Scientist: A phenylalanine on a helix, ringed by binder side chains, marks this site on murein peptide ligase, a gammaproteobacterial enzyme of cell wall recycling. The binder is a nanobody, and each chain is numbered sequentially, without an antibody numbering scheme.

The target sequence is: MHIHILGICGTFMGSLAILARAKGHKVTGSDANVYPPMSTLLENQGIELIEGYDPQQLEPAPDMVIIGNAMTRGNPCVEAVLEKGLPYTSGHNVT

The starting nanobody is: QWQLVESGGGLVQAGGSLRLSCTASGFTGPLILMGWYRQTAGNEREWVALINIDGETDYADSVKGRFTISRDNAKNTVYLQMNSLKPEDTAVYYCTAIEIGYDYTATVYWGQGTPVTVSS

This is the structural model for those sequences.
């Protein structure tokens, strides 16, 4: 399953990404603040990171988008998820 | 050698309470996340509650308001207070932790599991 995480570099969301990757999912994500140590940690787990919220990152569409707790309406990727009707959930539903 | 030692499971009547503990030892790097998953026969492990090193928490919808996760960083111990237990909470509960190594690798660890049975 391809999971894409908005706000992936926060401590909590990064930890969930690592758990999803360990379970065998393809994990990608983006954040406004992509820098060490979290960025290095995630990249070492085979997680692709994108700095910024250009909606082109949602092409090709992931199977699920996780919208991090700090994300708000008006964010270009959040708006694109809603406009395109992509499947999405909060971080607490990641297994 | 690393260990995750779980305790506090057992048999309890519906409506009752249990407190699970998981103590981590033998790790050389920080444990950035600890938490609990549970598994019923024939199913994948499902997420229950997670807590990070900064104290931020999240819960599965099925346990919100009934379960509380807490963490004592000085003791590397995570607790799960389970109140208002239902038969549907019957499962083997697994402690999990994520360690960051010196080379910025993350490793996910699992405990052996502690059975919880909630009778009606």

Colleague: That residue is target Phe12, and binder Leu33, Leu50, Asn52 and Asp58 surround it. The binder's CDR3 loop covers a neighboring surface that includes target Ile18, Leu19 and Leu41. All structures and binding effects here are computed, and none has been checked by experiment. Each variant is compared with the template, the best design so far.

Scientist: What does the binder mutation p.Tyr104Gly do in CDR3?

Colleague: It ranks lower. Tyr104 rests against target Pro37 and makes a backbone hydrogen bond to target Asn44. The variant cannot be placed reliably, but glycine removes the side chain and may loosen the loop.

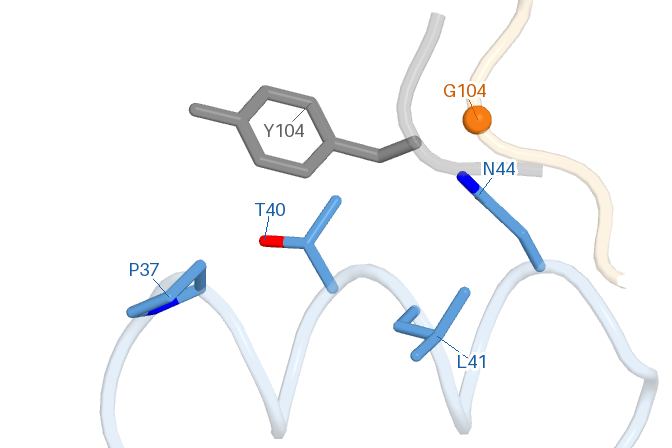
Binder p.Tyr104Gly near target Pro37 and Asn44, with the old side chain gray, the new residue orange and target residues blue. Only one of the repeated predictions is pictured each time, with dashes for its possible hydrogen bonds; some don't hold up in repeat predictions, and the text doesn't count them.

Scientist: How about p.Thr96Met together with p.Val108Phe?

Colleague: The pair is predicted to be tolerated, with no gain, so the template stays. Thr96 only grazes target Leu19, while Val108 in CDR3 lies against target Leu19 and Ala22. Where the larger side chains would settle is uncertain, so contacts don't explain the tie.

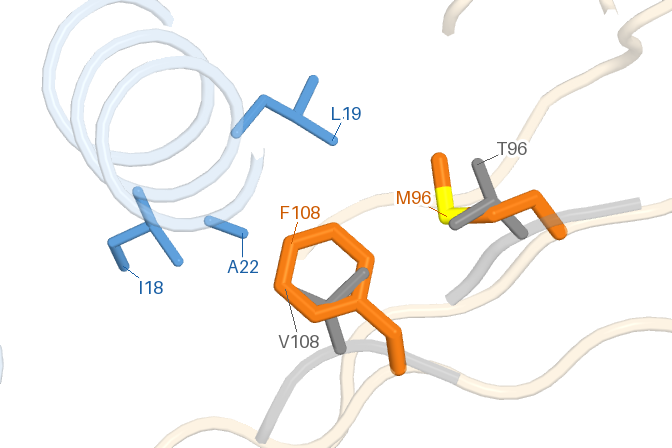
Binder p.Val108Phe and p.Thr96Met beside target Ile18, Leu19 and Ala22.

Scientist: And p.Leu50Met, in CDR2?

Colleague: The calculation disfavors it. Leu50 touches both Phe12 and Leu19 on the target. Methionine is also hydrophobic, but its longer, more flexible chain may fit less well, though there is no dependable structure to check.

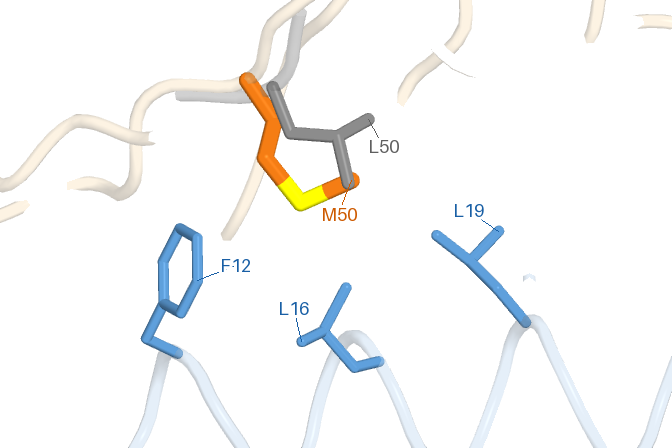
Binder p.Leu50Met with target Phe12, Leu16 and Leu19.

Scientist: What happens with p.Tyr104Leu?

Colleague: It ranks about level and is not carried forward. Leucine keeps the contact with target Pro37 and the backbone bond to Asn44, and also reaches Thr40. An aromatic ring appears unnecessary here.

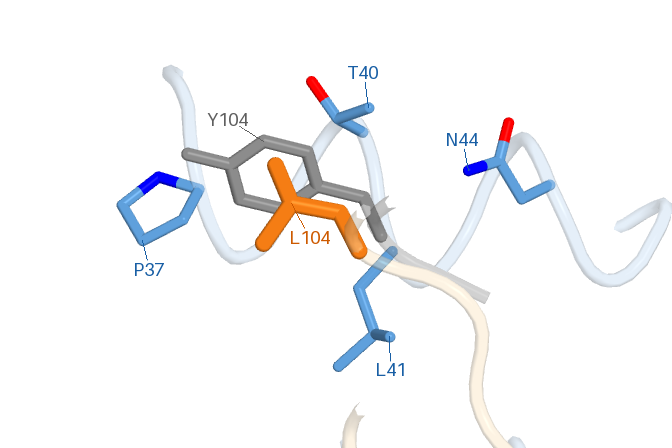
Binder p.Tyr104Leu with target Pro37, Thr40 and Asn44.

Scientist: Suppose CDR2 takes both p.Leu50Tyr and p.Asp58Asn?

Colleague: That is predicted to impair binding. Both original residues touch target Phe12, and Asp58 also meets target His92. The variant's binding geometry is unresolved, and the added bulk cannot be separated from the lost charge.

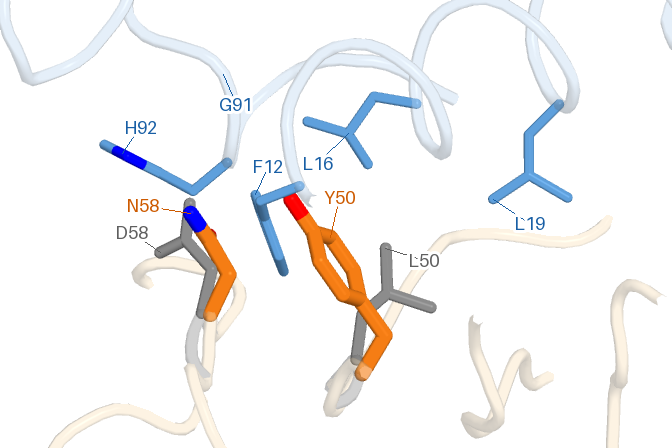
Binder p.Leu50Tyr and p.Asp58Asn, laid onto the template's pose, near target Phe12 and His92.

Scientist: What about p.Ile32Val in CDR1?

Colleague: It ranks below the template. Ile32 only brushes target Ser15, Ile18 and Leu41, and the variant has no trustworthy placement. Such light contacts hardly explain the loss; perhaps the extra methyl group supports the loop.

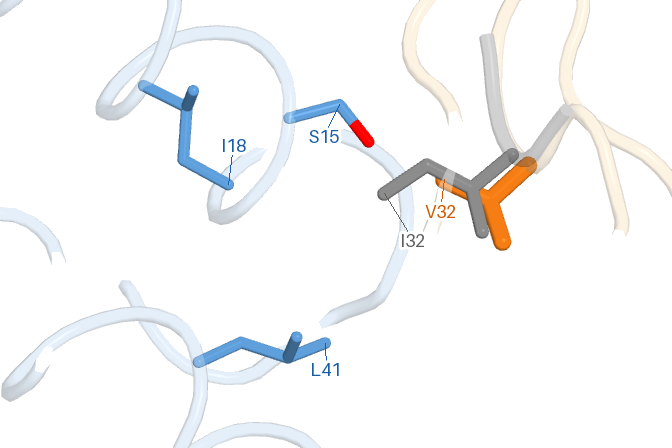
Binder p.Ile32Val near target Ser15, Ile18 and Leu41.

Scientist: How does p.Asp58Ser fare alongside p.Thr105Gly in CDR3?

Colleague: Together they are predicted to destabilize the complex. Asp58 lies against target Phe12 and His92, while Thr105 skims target Leu41, Asn44 and Gln45. Reduced packing or a floppier loop could be responsible, but the model is too uncertain to say.

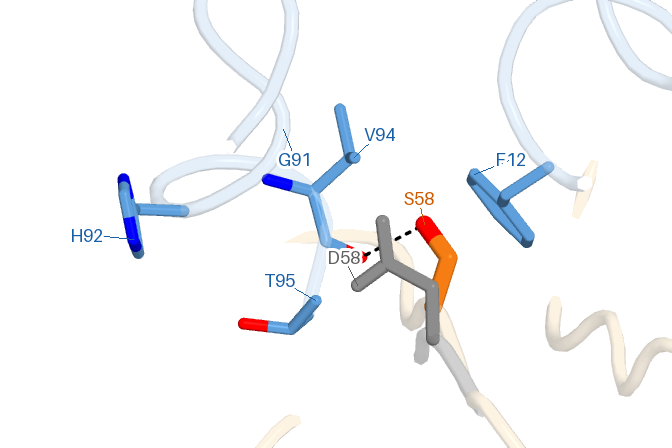
Binder p.Asp58Ser with target Phe12, Gly91 and His92.

Scientist: And p.Asn52Asp, in CDR2?

Colleague: It ranks far higher and becomes the template. Asn52 simply leans on target Phe12. Aspartate keeps that contact, adds target Thr11 and hydrogen bonds to the Phe12 backbone, while binder Glu56 also comes against Phe12. A carboxylate is a good acceptor for a backbone NH, which may help seat CDR2.

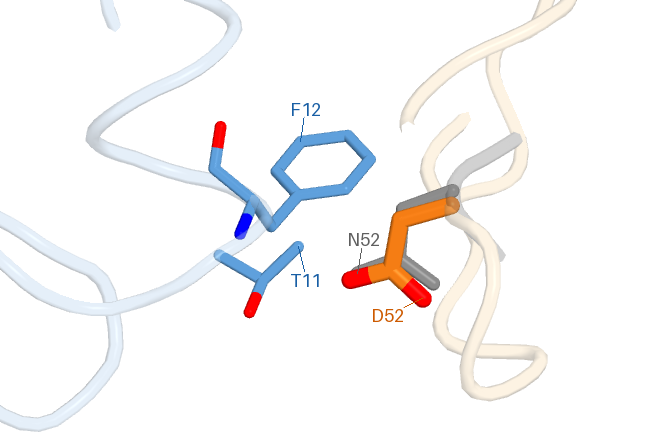
Binder p.Asn52Asp beside target Thr11 and Phe12.

Scientist: On that template, what does p.Leu50Arg do?

Colleague: It is predicted to be severely damaging. Leu50 now sits against target Phe12, and no reliable arrangement emerges with arginine. A long, charged side chain probably suits this hydrophobic spot poorly.

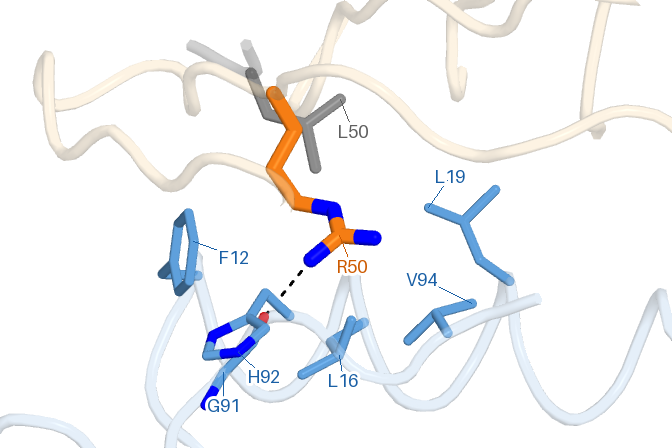
Binder p.Leu50Arg among target Phe12, Leu16, Leu19 and His92.

Scientist: And p.Leu50Tyr by itself?

Colleague: The calculation strongly disfavors it. Leucine's contact with target Phe12 gives way to an uncertain pose. Since methionine, arginine and tyrosine all lose, the position seems to select for shape as well as hydrophobicity.

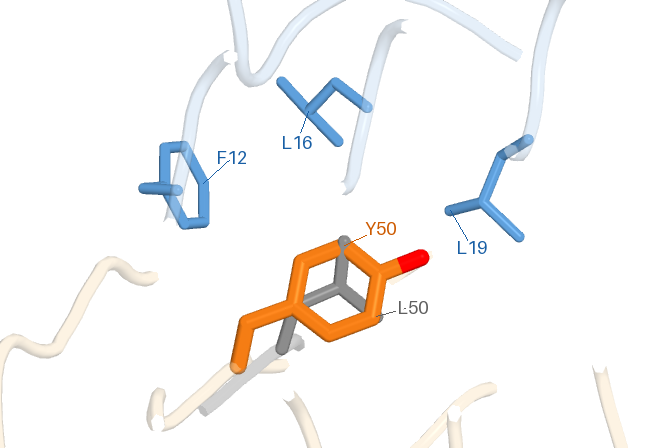
Binder p.Leu50Tyr with target Phe12, Leu16 and Leu19.

Scientist: What if CDR3 carries p.Ile98Val and p.Ile100Val?

Colleague: That variant ranks far lower. Ile98 spans target Ser15, Ile18 and Leu19, whereas Val98 reaches only Leu19. Position 100 keeps its contact with target Leu41. Elsewhere, binder Leu50 gains target Leu19, but binder Glu44 loses its salt bridge to target Lys23. Thinner packing at 98 is a plausible cause, though the pair doesn't isolate it.

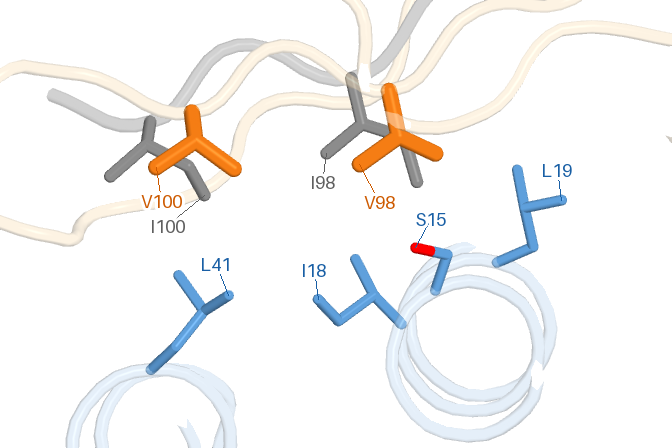
Binder p.Ile98Val and p.Ile100Val with target Ser15, Ile18, Leu19 and Leu41.

Scientist: How about p.Ile51Lys in CDR2 with p.Ile98Met?

Colleague: They are predicted to impair binding. Met98 meets the same target residues as isoleucine, Lys51 gives up a faint touch on target Phe12, and binder Ala106 loses its packing against target Gln45. Either mutation could be responsible.

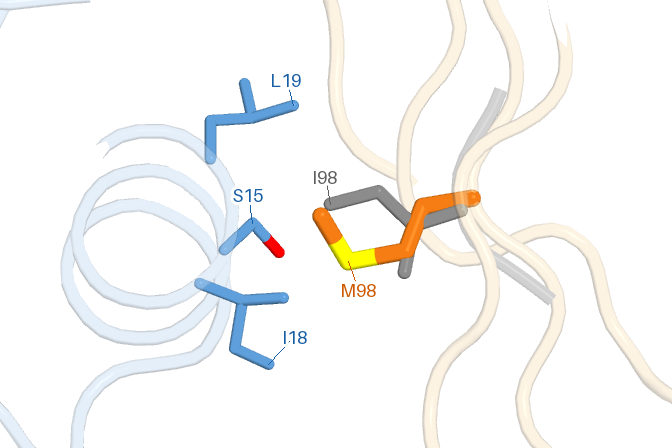
Binder p.Ile98Met beside target Ser15, Ile18 and Leu19.

Scientist: What comes of p.Asp52Ser with p.Asp103Asn in CDR3?

Colleague: The pair is predicted to improve binding, and both enter the template. Ser52 still touches target Phe12 but gives up Thr11 and the backbone bond. Asn103 forms a backbone hydrogen bond to target Asn44, which Asp103 scarcely reaches, and binder Ala106 gains target Leu41. Better seating of CDR3 may outweigh the losses, but neither mutation can take the credit alone.

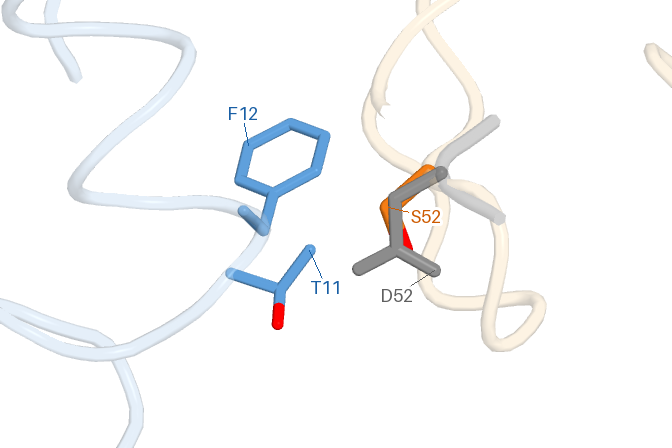
Binder p.Asp52Ser beside target Thr11 and Phe12.

Scientist: And p.Ile100Val on its own?

Colleague: It is favored by the calculation and is carried forward. Both side chains rest on target Leu41, so the contacts don't explain the gain. The result does point to p.Ile98Val as the trouble in the double valine variant, although the template has changed since then.

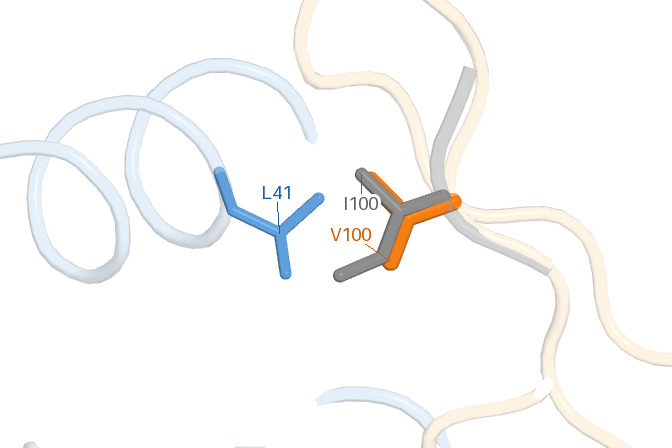
Binder p.Ile100Val next to target Leu41.

Scientist: What does p.Tyr104Asn do?

Colleague: The ranking hardly moves, so tyrosine stays. Asparagine trades packing on target Pro37 and Thr40 for a hydrogen bond to the Pro37 backbone and contact with Leu41, keeping its backbone bond to Asn44. Backbone bonds from binder Tyr59 to target His92 and from binder Asn103 to target Asn44 disappear, so gains and losses may cancel.

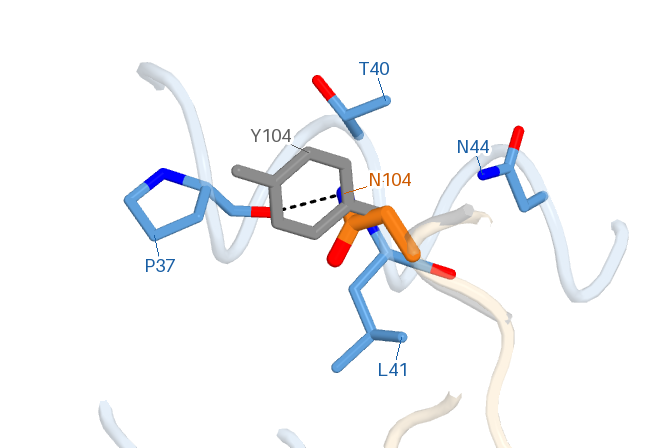
Binder p.Tyr104Asn with target Pro37, Thr40, Leu41 and Asn44.

Scientist: How does p.Ile53Val fare in CDR2?

Colleague: It is predicted to be neutral, and the template is unchanged. Either residue makes only glancing contact with target Thr11, so there seems little at stake.

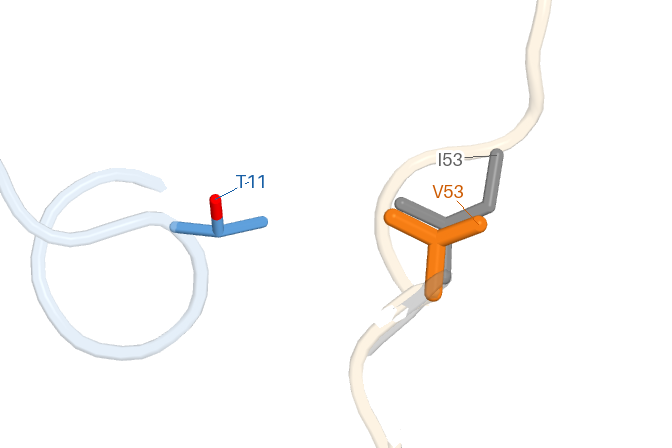
Binder p.Ile53Val near target Thr11.

Scientist: What about p.Thr105Asn?

Colleague: It ranks alongside the template and isn't adopted. Asparagine, like threonine, only skims target Leu41, Asn44 and Gln45, consistent with a position at the rim.

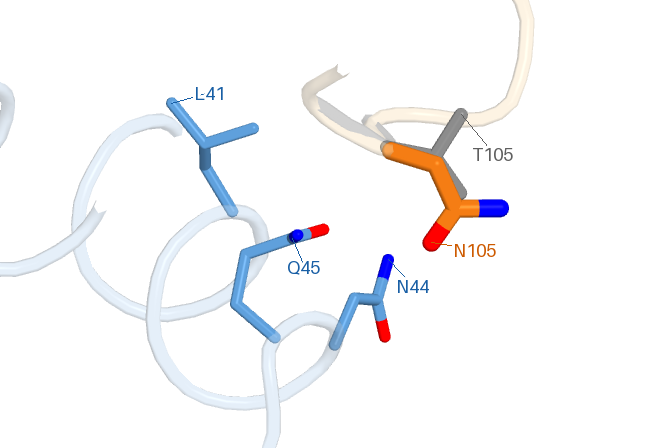
Binder p.Thr105Asn near target Leu41, Asn44 and Gln45.

Scientist: And p.Tyr104Pro?

Colleague: It is predicted to be tolerated, without displacing the template. Packing shifts from target Pro37 and Thr40 to Thr40 and Leu41, and the backbone bond to Asn44 survives. Binder Asp58 gains target His92, while binder Trp47 loses target Phe12 and Leu16. Of the replacements at 104, only glycine ranks lower, suggesting that backbone shape matters more than a particular side chain.

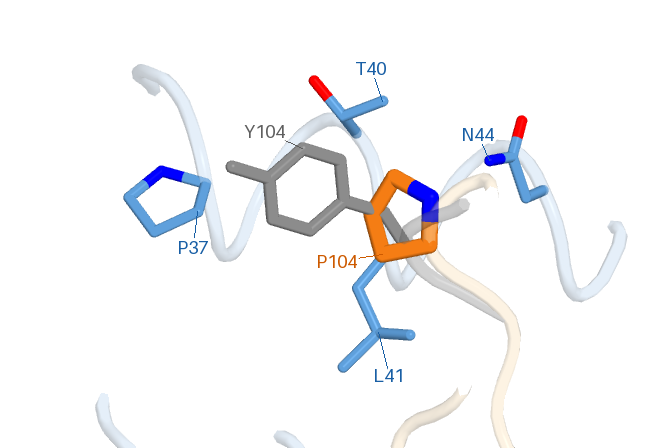
Binder p.Tyr104Pro with target Pro37, Thr40, Leu41 and Asn44.

Scientist: Which design is best overall?

Colleague: The one carrying p.Asn52Ser, p.Ile100Val and p.Asp103Asn. It ranks far higher than the start, and its interface is confidently predicted.

Its sequence is: QWQLVESGGGLVQAGGSLRLSCTASGFTGPLILMGWYRQTAGNEREWVALISIDGETDYADSVKGRFTISRDNAKNTVYLQMNSLKPEDTAVYYCTAIEVGYNYTATVYWGQGTPVTVSS

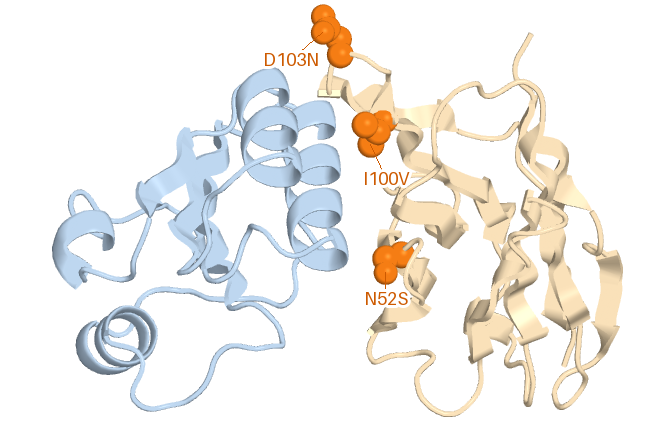
The final complex, with the target pale blue, the binder pale orange and side chains that differ from the start as orange spheres.

Scientist: So what does this target want from a binder?

Colleague: The predictions favor enclosing target Phe12 with binder Leu33, Trp47, Leu50, Ser52, Glu56 and Asp58. Leucine is preferred at 50, and a small polar residue at 52: aspartate, or serine when paired with Asn103. In CDR3 they favor isoleucine at 98 across target Ser15, Ile18 and Leu19, valine at 100 against target Leu41, and backbone hydrogen bonds from 103, 104 and 106 to target Asn44 and Gln45. In the binder's framework, Glu44 pairs with target Lys23, and Tyr37 hydrogen bonds to target Thr95.

Binder positions 53, 104 and 105 allow some variety. The predictions argue against longer, aromatic or charged residues at 50, glycine at 104, shortening Ile32 and, probably, shortening Ile98.